A binder for this site on Protein GrpE, from the Patescibacteria group, has to cover a long, largely nonpolar stretch of helical surface while accommodating the charged side chains along it. Burying hydrocarbon is generally favorable, but it takes side chains that fit, and burying an unpaired charge is costly.

Target sequence: MKKQKQQNEVLEGEVKQEDQLVNQKTEREVWKDKYIRALADYQNLEKRTRDEHYQVRMFAGLAVIEKLLPVVDLLEKAADHLRDQGLELALKELYSFFHSVGVEKIDVLGKPFDPYNMDCIEIVPEGDENTVVSVVSDGYRMHGKIIRPAKVKVGKKVEEESINE

The starting design is an 85-residue helical minibinder: DIEELIEAIMKLIIIVFYLEKVLYRLRGRAGDGGDDDDDDDDDDDDGDFNKDLIAMIKDLIRILYKFIIALYLKLIEKRRRRRRR

Predicted starting complex, target first:
């Protein structure tokens, strides 16, 4: 788990070559070079550690959210069918929770089909050409990253007669 | 429909059990004893990360219990209607 000394190999190579020149230079110049190099290494490590912590915080709980999404689909269907105010309020709290952890629905209805964030499960002879007519299951993203694509029905004007095009 | 309500409740209960299992592991029950060789715990403070994740999971469980309760009350209501109380 821990790196304790593997960071030094690059620095040793460079220091080794400069030592032959430094035998005829002041000790102060040698220490200054080592200090500047160590400071740069520290700053790079600090930035890298900060970036890694950011990624971990942004995607904490992704596996949990992914397992929850099919259940959310069921809850949305139940709330629509039952028209129960208690279920609707609970869904509102769930969507607020999603927002607080960076999860949001992908807005796809009425937009052109985009295979990056959508899966077409059926083509229907209605609506605009290559445009999402209905959403079968919602897609979600977390902090901008797609975690589940939307499953959609896409329109096709198959009955459109050829009009001199 | 009563069967759909039962299915939804069962799936919610299963997810809650999964989340409770995750919470149990995050609180460092069994696997954390003495495996540290020292010196390397400074570069990754699991305590702060685990606290944020634990809080998120607890909030989610609370919300799921609200769904379970609402569905259960609806199930009871539909059973009473069938019995003509």
């Amino acid at each position: 788990m821990k790196k304790q000394k593997q960071q030094n190999e690059v620095l040793e190579g460079e220091v080794k070559q400069e030592d032959q020149l430094v035998n005829q230079k002041t000790e102060r110049e040698v220490w200054k070079d080592k200090y500047i190099r160590a400071l740069a290494d520290y700053q790079n490590l600090e930035k890298r550690t900060r970036d890694e912590h950011y990624q971990v915080r942004m995607f904490a709980g992704l596996a949990v959210i992914e397992k929850l999404l099919p259940v959310v689909d069921l809850l949305e269907k139940a709330a629509d069918h039952l028209r129960d105010q208690g279920l609707e309020l609970a869904l509102k709290e769930l969507y607020s929770f999603f927002h607080s952890v960076g999860v949001e629905k992908i807005d796809v209805l009425g937009k052109p089909f985009d295979p990056y964030n959508m899966d077409c499960i059926e083509i229907v002879p209605e609506g605009d050409e290559n445009t999402v007519v209905s959403v079968v299951s919602d897609g979600y993203r977390m902090h901008g990253k797609i975690i589940r694509p939307a499953k959609v029905k896409v329109g096709k004007k198959v009955e459109e007669e050829s009009i001199n095009e | 429909d009563i069967e759909e309500l039962i299915e939804a409740i069962m799936k919610l209960i299963i997810i809650v059990f999964y989340l409770e299992k995750v919470l149990y592991r995050l609180r460092g029950r069994a696997g954390d004893g003495g495996d540290d060789d020292d010196d390397d715990d400074d570069d990754d403070d699991d305590g702060d990360f685990n606290k944020d994740l634990i809080a998120m999971i607890k909030d989610l469980i609370r919300i799921l219990y609200k769904f379970i309760i609402a569905l259960y009350l609806k199930l009871i209501e539909k059973r009473r209607r069938r019995r003509r109380r």

Every structure and change in binding described here is computed, and none is measured. Each step makes several binder substitutions in the current lead, initially the starting design, and is compared with that lead.

## Step 1

Swap in aspartate 39 to methionine, leucine 60 to lysine, isoleucine 63 to valine and lysine 78 to isoleucine, and the binder is predicted to end up weaker, with no reliable bound structure. In the lead, binder Leu60 sits against target Leu68 and Phe97. Lysine would bring a charge into that oily patch, a plausible cause. The lead stays.

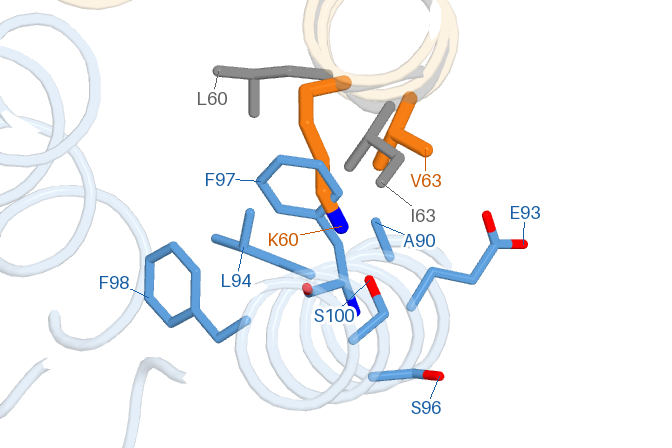
Leucine 60 to lysine and isoleucine 63 to valine, overlaid on the lead's pose near target Glu93, Leu94 and Phe97, with old side chains gray, new ones orange and target residues blue. These views use one predicted model apiece and draw its polar contacts as dashes; the text follows the consensus of the predictions, so the two can differ.

## Step 2

From what the model says, changing leucine 5 to glutamine, aspartate 40 to serine, aspartate 41 to glutamate and phenylalanine 49 to tyrosine likely has little effect on binding. Binder Gln5 settles against target Leu82, while Tyr49 keeps target Val56 but loses Ala60. Binder positions 40 and 41 make no lasting contact either way. The lead is unchanged.

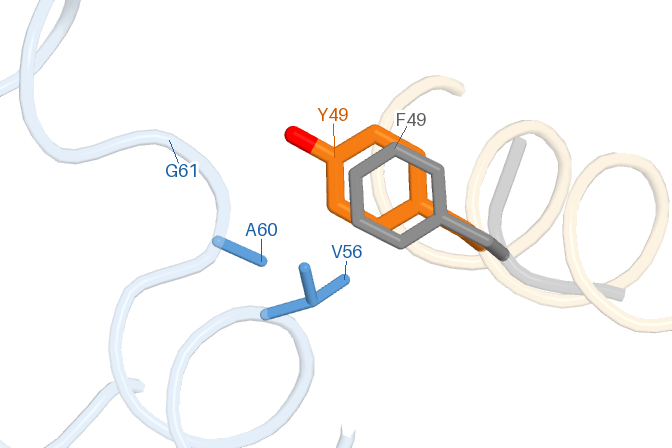
Phenylalanine 49 to tyrosine, beside target Val56, Ala60 and Gly61.

## Step 3

The model suggests that leucine 12 to alanine, lysine 66 to tryptophan and lysine 74 to glutamate leave affinity lower than before, and it cannot place the variant with confidence. The two binder lysines form salt bridges with target Glu93 and Asp84, respectively. Neither replacement can do so, and binder Glu74 may repel target Asp84. The set is dropped.

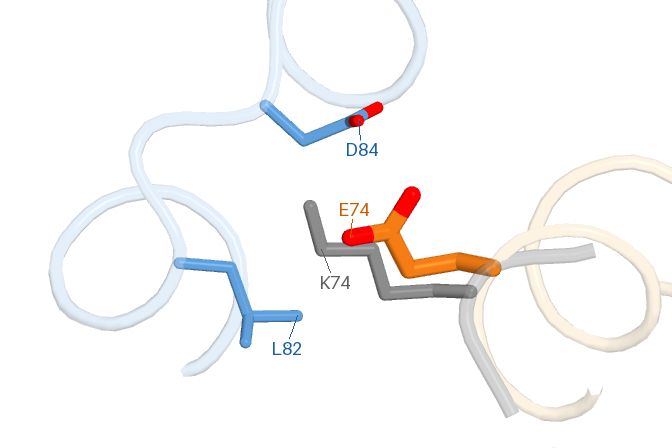
Lysine 74 to glutamate, overlaid on the lead's pose near target Leu82 and Asp84.

## Step 4

Should the binder carry alanine 8 to valine, leucine 12 to threonine and lysine 66 to leucine, its affinity is expected to rise sharply. Binder Val8 reaches target Leu74, which alanine did not, and binder Ala70 picks up target Gly86. Yet binder Thr12 only grazes target Val71 and Leu75, where leucine packed, and Leu66 gives up the salt bridge to target Glu93. The new nonpolar contact may help, but the contacts hardly explain so large a gain. This variant becomes the current lead.

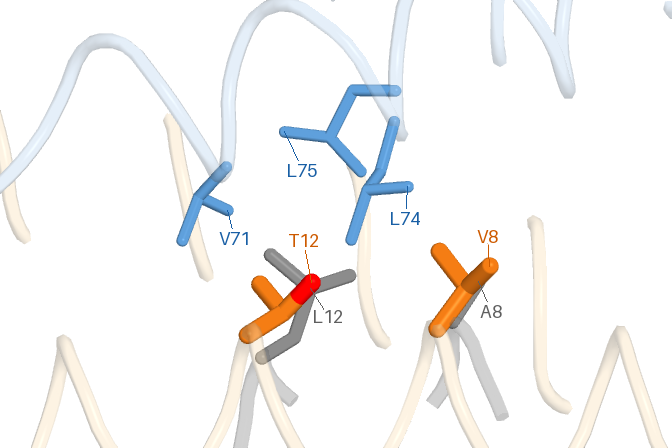
Leucine 12 to threonine and alanine 8 to valine, beside target Val71, Leu74 and Leu75.

## Step 5

With valine 22 to leucine, lysine 51 to arginine and aspartate 52 to valine, affinity is estimated to be lower than that of the current lead. Binder Val52 trades a salt bridge with target Arg57 for a glancing touch on Ala60. Binder Leu22 just brushes target Val64, Arg51 stays clear, and Met56 gains target Gly61. These additions may be too light to repay the lost pairing. The lead stands.

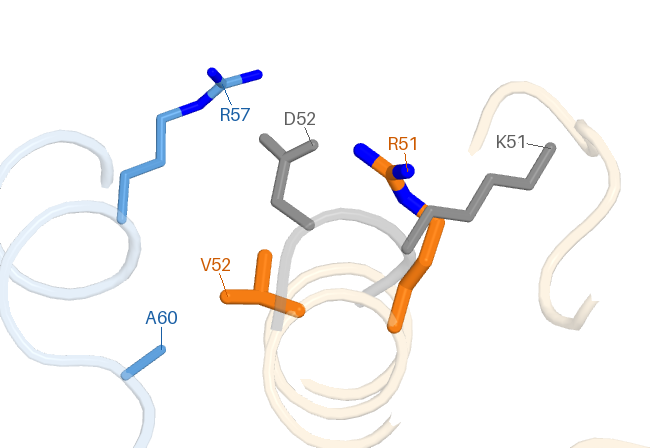
Aspartate 52 to valine and lysine 51 to arginine, with target Arg57 and Ala60.

## Step 6

Predicted binding under isoleucine 15 to leucine, leucine 60 to aspartate and lysine 74 to aspartate is severely impaired, and no dependable pose emerges. Binder Ile15 lies on target Lys67 and Val71, and leucine is a conservative replacement. The aspartates are likelier causes, one facing target Leu68 and Phe97, the other near target Leu82 and the like-charged Asp84. Nothing is kept.

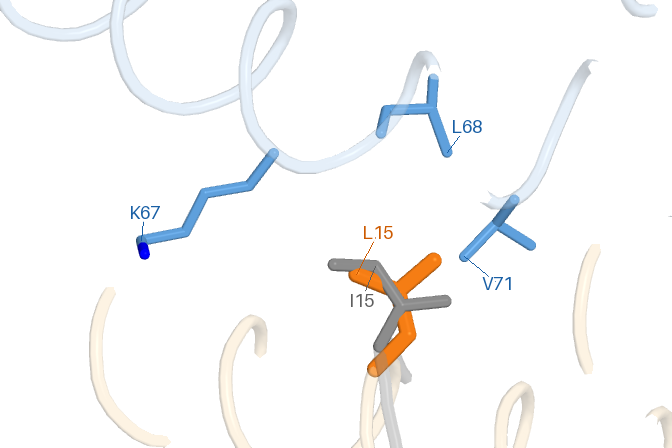
Isoleucine 15 to leucine, overlaid on the lead's pose near target Lys67, Leu68 and Val71.

## Step 7

Swap in glutamate 4 to phenylalanine, aspartate 48 to tryptophan, asparagine 50 to serine and alanine 70 to asparagine, and the binder comes out stronger in the prediction. Two idle acidic positions join the interface: binder Phe4 covers target Lys77 and Ala78, and Trp48 lies against target Arg57. Aromatic rings suit the long hydrocarbon stems of lysine and arginine, which may explain the gain.

Binder Asn70 keeps alanine's partners, target Gly86 and Leu87, and Ser50 makes no steady contact. Binder Leu5 gains target Leu82, while Phe67 loses target Leu87. This is the new lead.

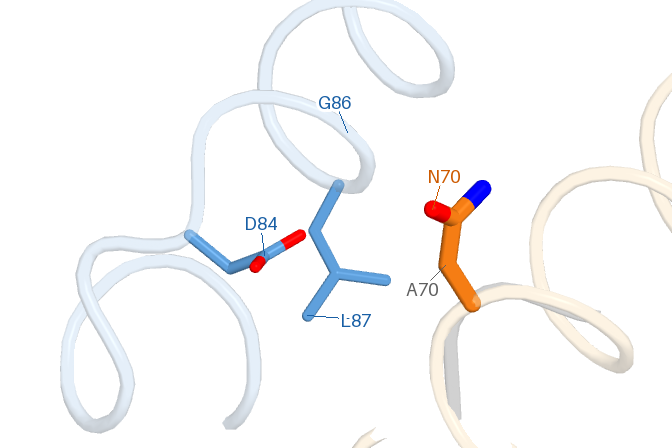
Alanine 70 to asparagine, beside target Asp84, Gly86 and Leu87.

## Step 8

From what the model says, phenylalanine 4 to tryptophan, methionine 56 to threonine and leucine 60 to tryptophan likely diminish binding greatly, leaving the pose uncertain. Binder Met56 spans target Val64, Phe97 and Val101, probably beyond the reach of a short, polar threonine. Tryptophan may also crowd the space binder Leu60 fills against target Leu68 and Phe97. The lead is retained.

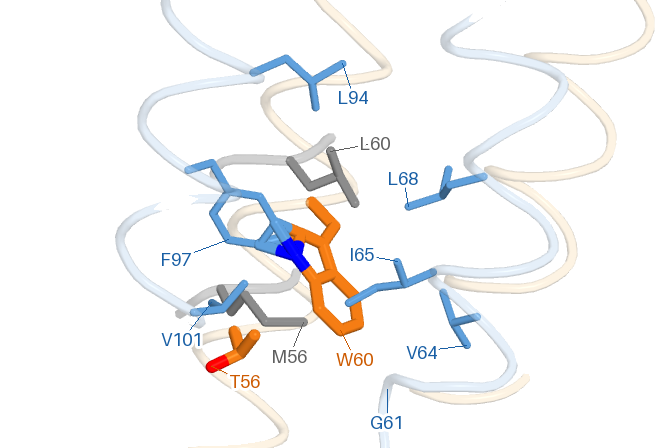
Leucine 60 to tryptophan and methionine 56 to threonine, among target Val64, Leu68, Phe97 and Val101.

## Step 9

The model suggests that aspartate 45 to leucine, aspartate 52 to tyrosine and leucine 53 to methionine leave affinity higher than before. Neither aspartate has a steady partner in the current lead. Now binder Leu45 meets target His53 and Val56, Tyr52 covers target Ala60, and Met53 extends from target Ala60 to Gly61. Binder Trp48 also spreads onto target Val56 and Ala60.

Alanine and glycine leave room for large side chains, and filling it seems to outweigh the packing lost by binder Leu5, Lys11 and Phe49 on target Leu82, Leu74 and Val56, respectively. The variant takes over as lead.

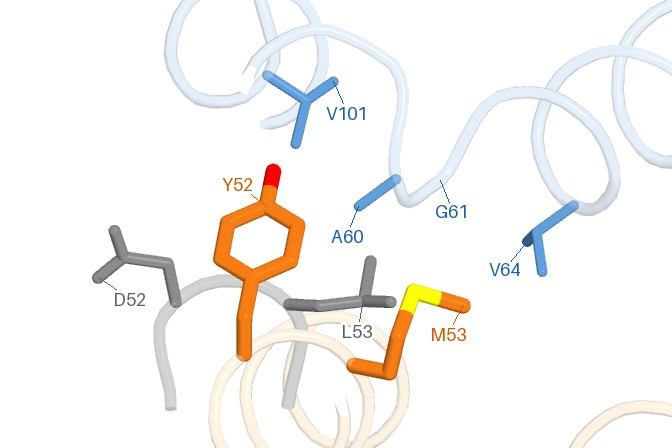
Leucine 53 to methionine and aspartate 52 to tyrosine, near target Ala60, Gly61 and Val64.

## Step 10

Should the binder carry tyrosine 52 to glutamate, methionine 56 to valine, phenylalanine 67 to leucine and asparagine 70 to alanine, its modelled affinity falls steeply. Binder Glu52 forms a salt bridge with target Arg57 but leaves Ala60. Binder Val56 retains only target Phe97, Leu67 loses target Leu94, and Ala70 loses target Gly86. Binder Trp48 comes away from the target, although Leu5 and Phe49 gain contacts. The ion pair apparently cannot offset the lost packing, and the lead holds.

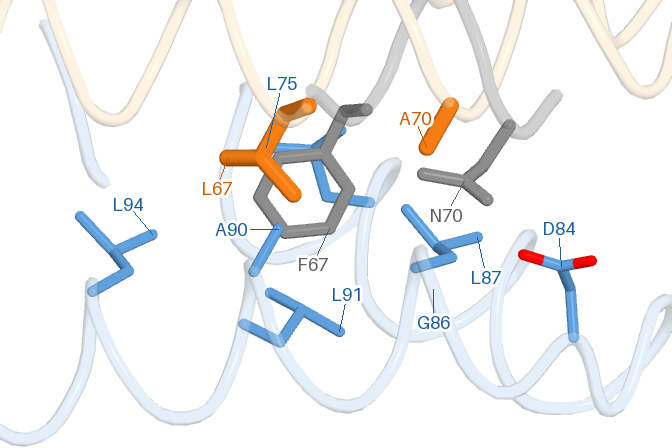
Phenylalanine 67 to leucine and asparagine 70 to alanine, with target Leu75, Gly86, Leu87 and Leu94.

## Step 11

With leucine 5 to phenylalanine, valine 8 to tyrosine, tryptophan 48 to phenylalanine and lysine 74 to leucine, estimated affinity is far below that of the current lead, and no convincing complex results. Tyrosine may be too large where binder Val8 fits against target Leu74 and Leu75. Binder Leu74 cannot pair with target Asp84, and Phe48 offers less surface than tryptophan. The causes cannot be separated, and the set is discarded.

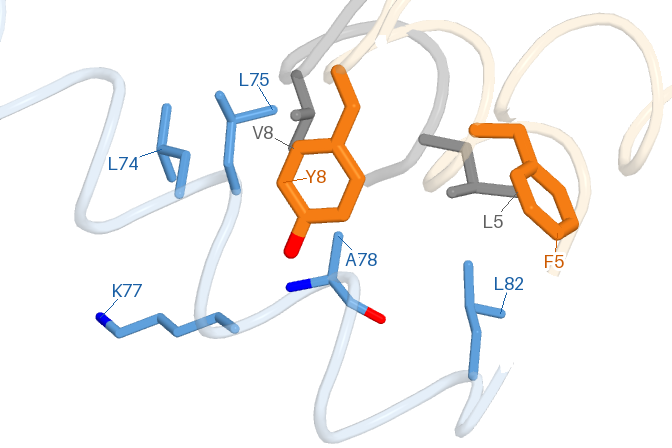
Valine 8 to tyrosine and leucine 5 to phenylalanine, near target Leu74, Leu75, Ala78 and Leu82.

## Step 12

Computed binding under phenylalanine 49 to tyrosine, methionine 56 to phenylalanine and isoleucine 63 to valine is roughly preserved. Binder Phe56 keeps methionine's partners and adds target Ile65, so another large nonpolar residue seems to fit. Binder Tyr49 stays on target Ala60, while Val63 loses target Phe97. Small gains and losses elsewhere may cancel. The lead is unchanged.

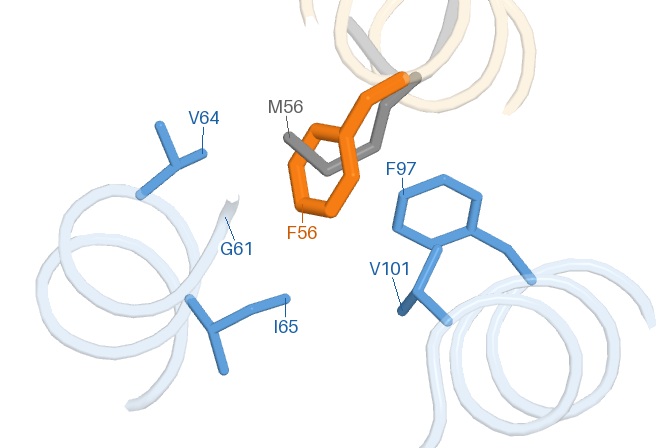
Methionine 56 to phenylalanine, among target Gly61, Val64, Ile65, Phe97 and Val101.

## Step 13

Swap in tyrosine 52 to alanine, phenylalanine 67 to leucine and asparagine 70 to alanine, and the binder is predicted to end up much weaker. Binder Ala52 no longer reaches target Ala60. Binder Leu45 and Trp48 both lose target Val56, which Phe49 regains, and Trp48 also leaves target Ala60. As in step 10, binder Leu67 misses target Leu94 and Ala70 misses target Gly86. Binder Met56 is intact this time, which points toward the other positions. The lead stays.

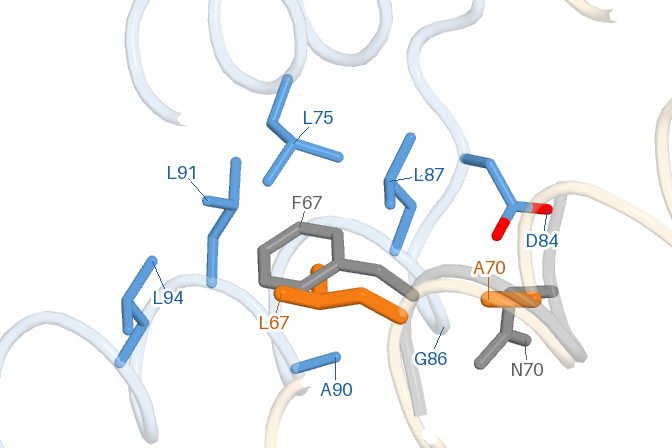
Phenylalanine 67 to leucine and asparagine 70 to alanine, near target Gly86, Ala90, Leu91 and Leu94.

## Step 14

From what the model says, glutamate 7 to tyrosine, methionine 56 to phenylalanine and arginine 84 to alanine likely diminish binding a great deal, with no trustworthy pose. Binder Glu7 and Arg84 have no steady target partners, and Phe56 was accommodated in step 12, so the contacts do not explain this result. Nothing carries forward.

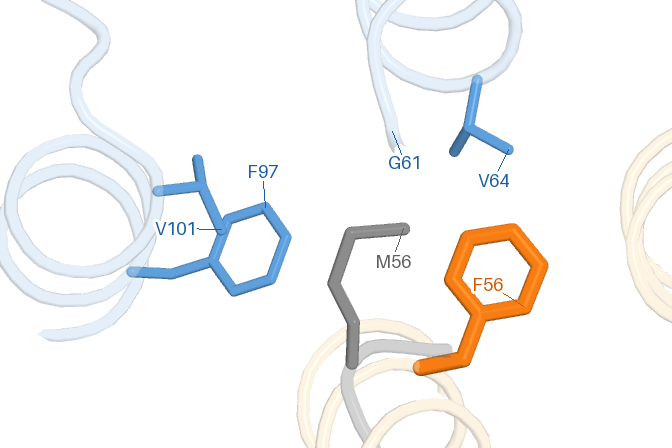
Methionine 56 to phenylalanine, overlaid on the lead's pose near target Val64, Phe97 and Val101.

## Step 15

The model suggests that leucine 5 to isoleucine, leucine 60 to methionine and phenylalanine 67 to valine leave affinity far lower than before. Binder Phe67 fills a pocket lined by target Leu75, Ala90, Leu91 and Leu94, whereas valine reaches only Leu75. Binder Met60 trades target Leu68 for Val64, and Ile5 rests on target Leu82. Binder Leu19 and Met56 both lose target Val64. An underfilled pocket is a likely contributor, consistent with steps 10 and 13. The lead stands.

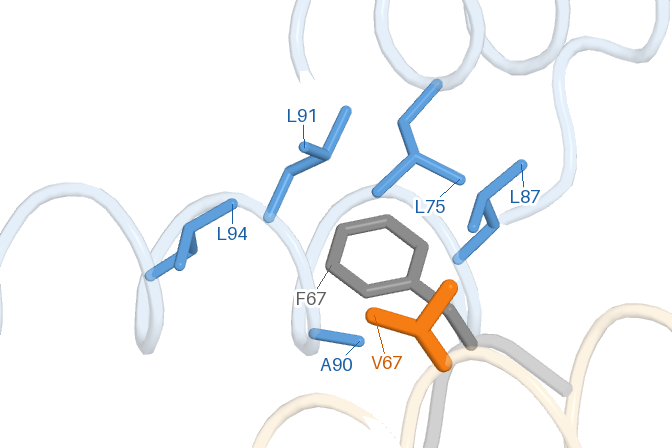
Phenylalanine 67 to valine, with target Leu75, Ala90, Leu91 and Leu94.

## Step 16

Should the binder carry aspartate 1 to proline, leucine 45 to tyrosine, tyrosine 52 to leucine and leucine 64 to proline, its affinity is expected to drop sharply, and its placement becomes unreliable. Binder Leu64 touches target Leu68 from within the third helix. Proline lacks the backbone NH that a helix needs there and may distort this main binding element, obscuring the effects of the other substitutions. The set is dropped.

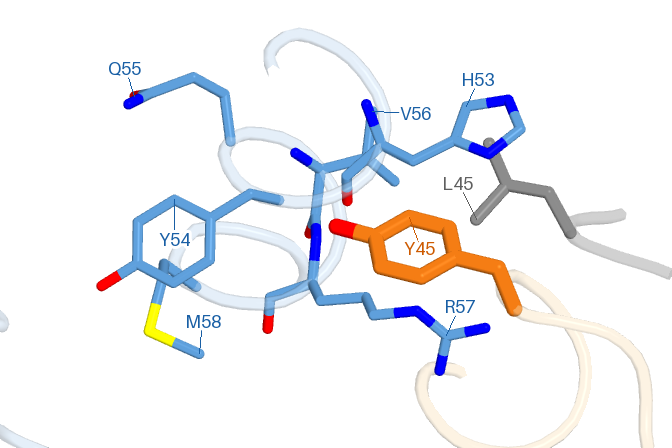
Leucine 45 to tyrosine, overlaid on the lead's pose near target His53, Val56 and Arg57.

## Step 17

With glutamate 7 to tyrosine, isoleucine 15 to methionine and asparagine 70 to alanine, affinity is estimated to be close to that of the current lead. Binder Tyr7 reaches target Leu74 and Met15 adds target Leu68, but binder Val8, Leu19 and Leu64 lose target Leu75, Val64 and Leu68, respectively. Binder Ala70 keeps target Gly86 and Leu87, suggesting that the losses in steps 10 and 13 owe more to their other substitutions. The lead is unchanged.

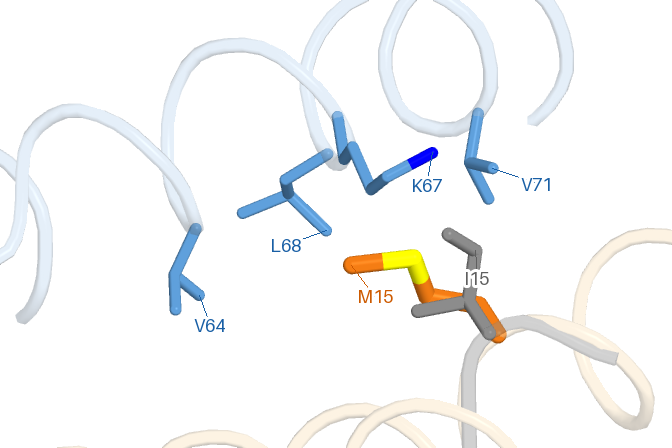
Isoleucine 15 to methionine, beside target Val64, Lys67, Leu68 and Val71.

## The resulting design

The best design overall is the lead from step 9, which combines the substitutions of steps 4, 7 and 9. It has a confidently modelled interface and is predicted to bind far better than the start.

Final sequence: DIEFLIEVIMKTIIIVFYLEKVLYRLRGRAGDGGDDDDDDDDDDLDGWFSKYMIAMIKDLIRILYLFIINLYLKLIEKRRRRRRR

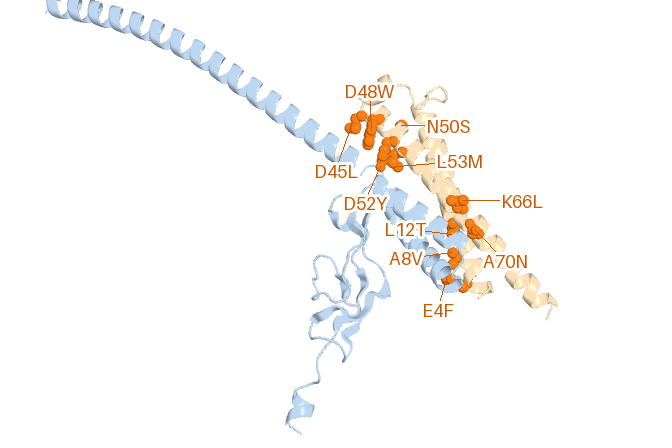
The whole final complex, with the target pale blue, the binder pale orange and side chains that differ from the start as orange spheres.

## What this target wants

The predictions favor a long nonpolar face built on the binder's third helix, though grouped substitutions make each position's role an inference. At its center, binder position 56 needs a large hydrophobe, methionine or possibly phenylalanine, against target Val64, Phe97 and Val101. Binder Leu60 and Ile63 flank target Phe97, and binder Phe67 fills the pocket by target Leu75, Leu91 and Leu94.

At one end, the predictions favor bulky, uncharged residues, binder Leu45, Trp48, Tyr52 and Met53, over the target stretch from His53 to Gly61. Along the first helix, they favor binder Phe4 on target Lys77 and Ala78, a compact Val8 on target Leu74 and Leu75, and a hydrophobe at position 15 on target Val71. Charge belongs at the rim, where binder Arg62 pairs with target Glu93 and binder Lys74 with target Asp84.

The predictions argue against charge or great bulk at binder position 60, shrinking positions 52, 56 or 67, replacing the lysine at 74, and putting proline within the binding helix.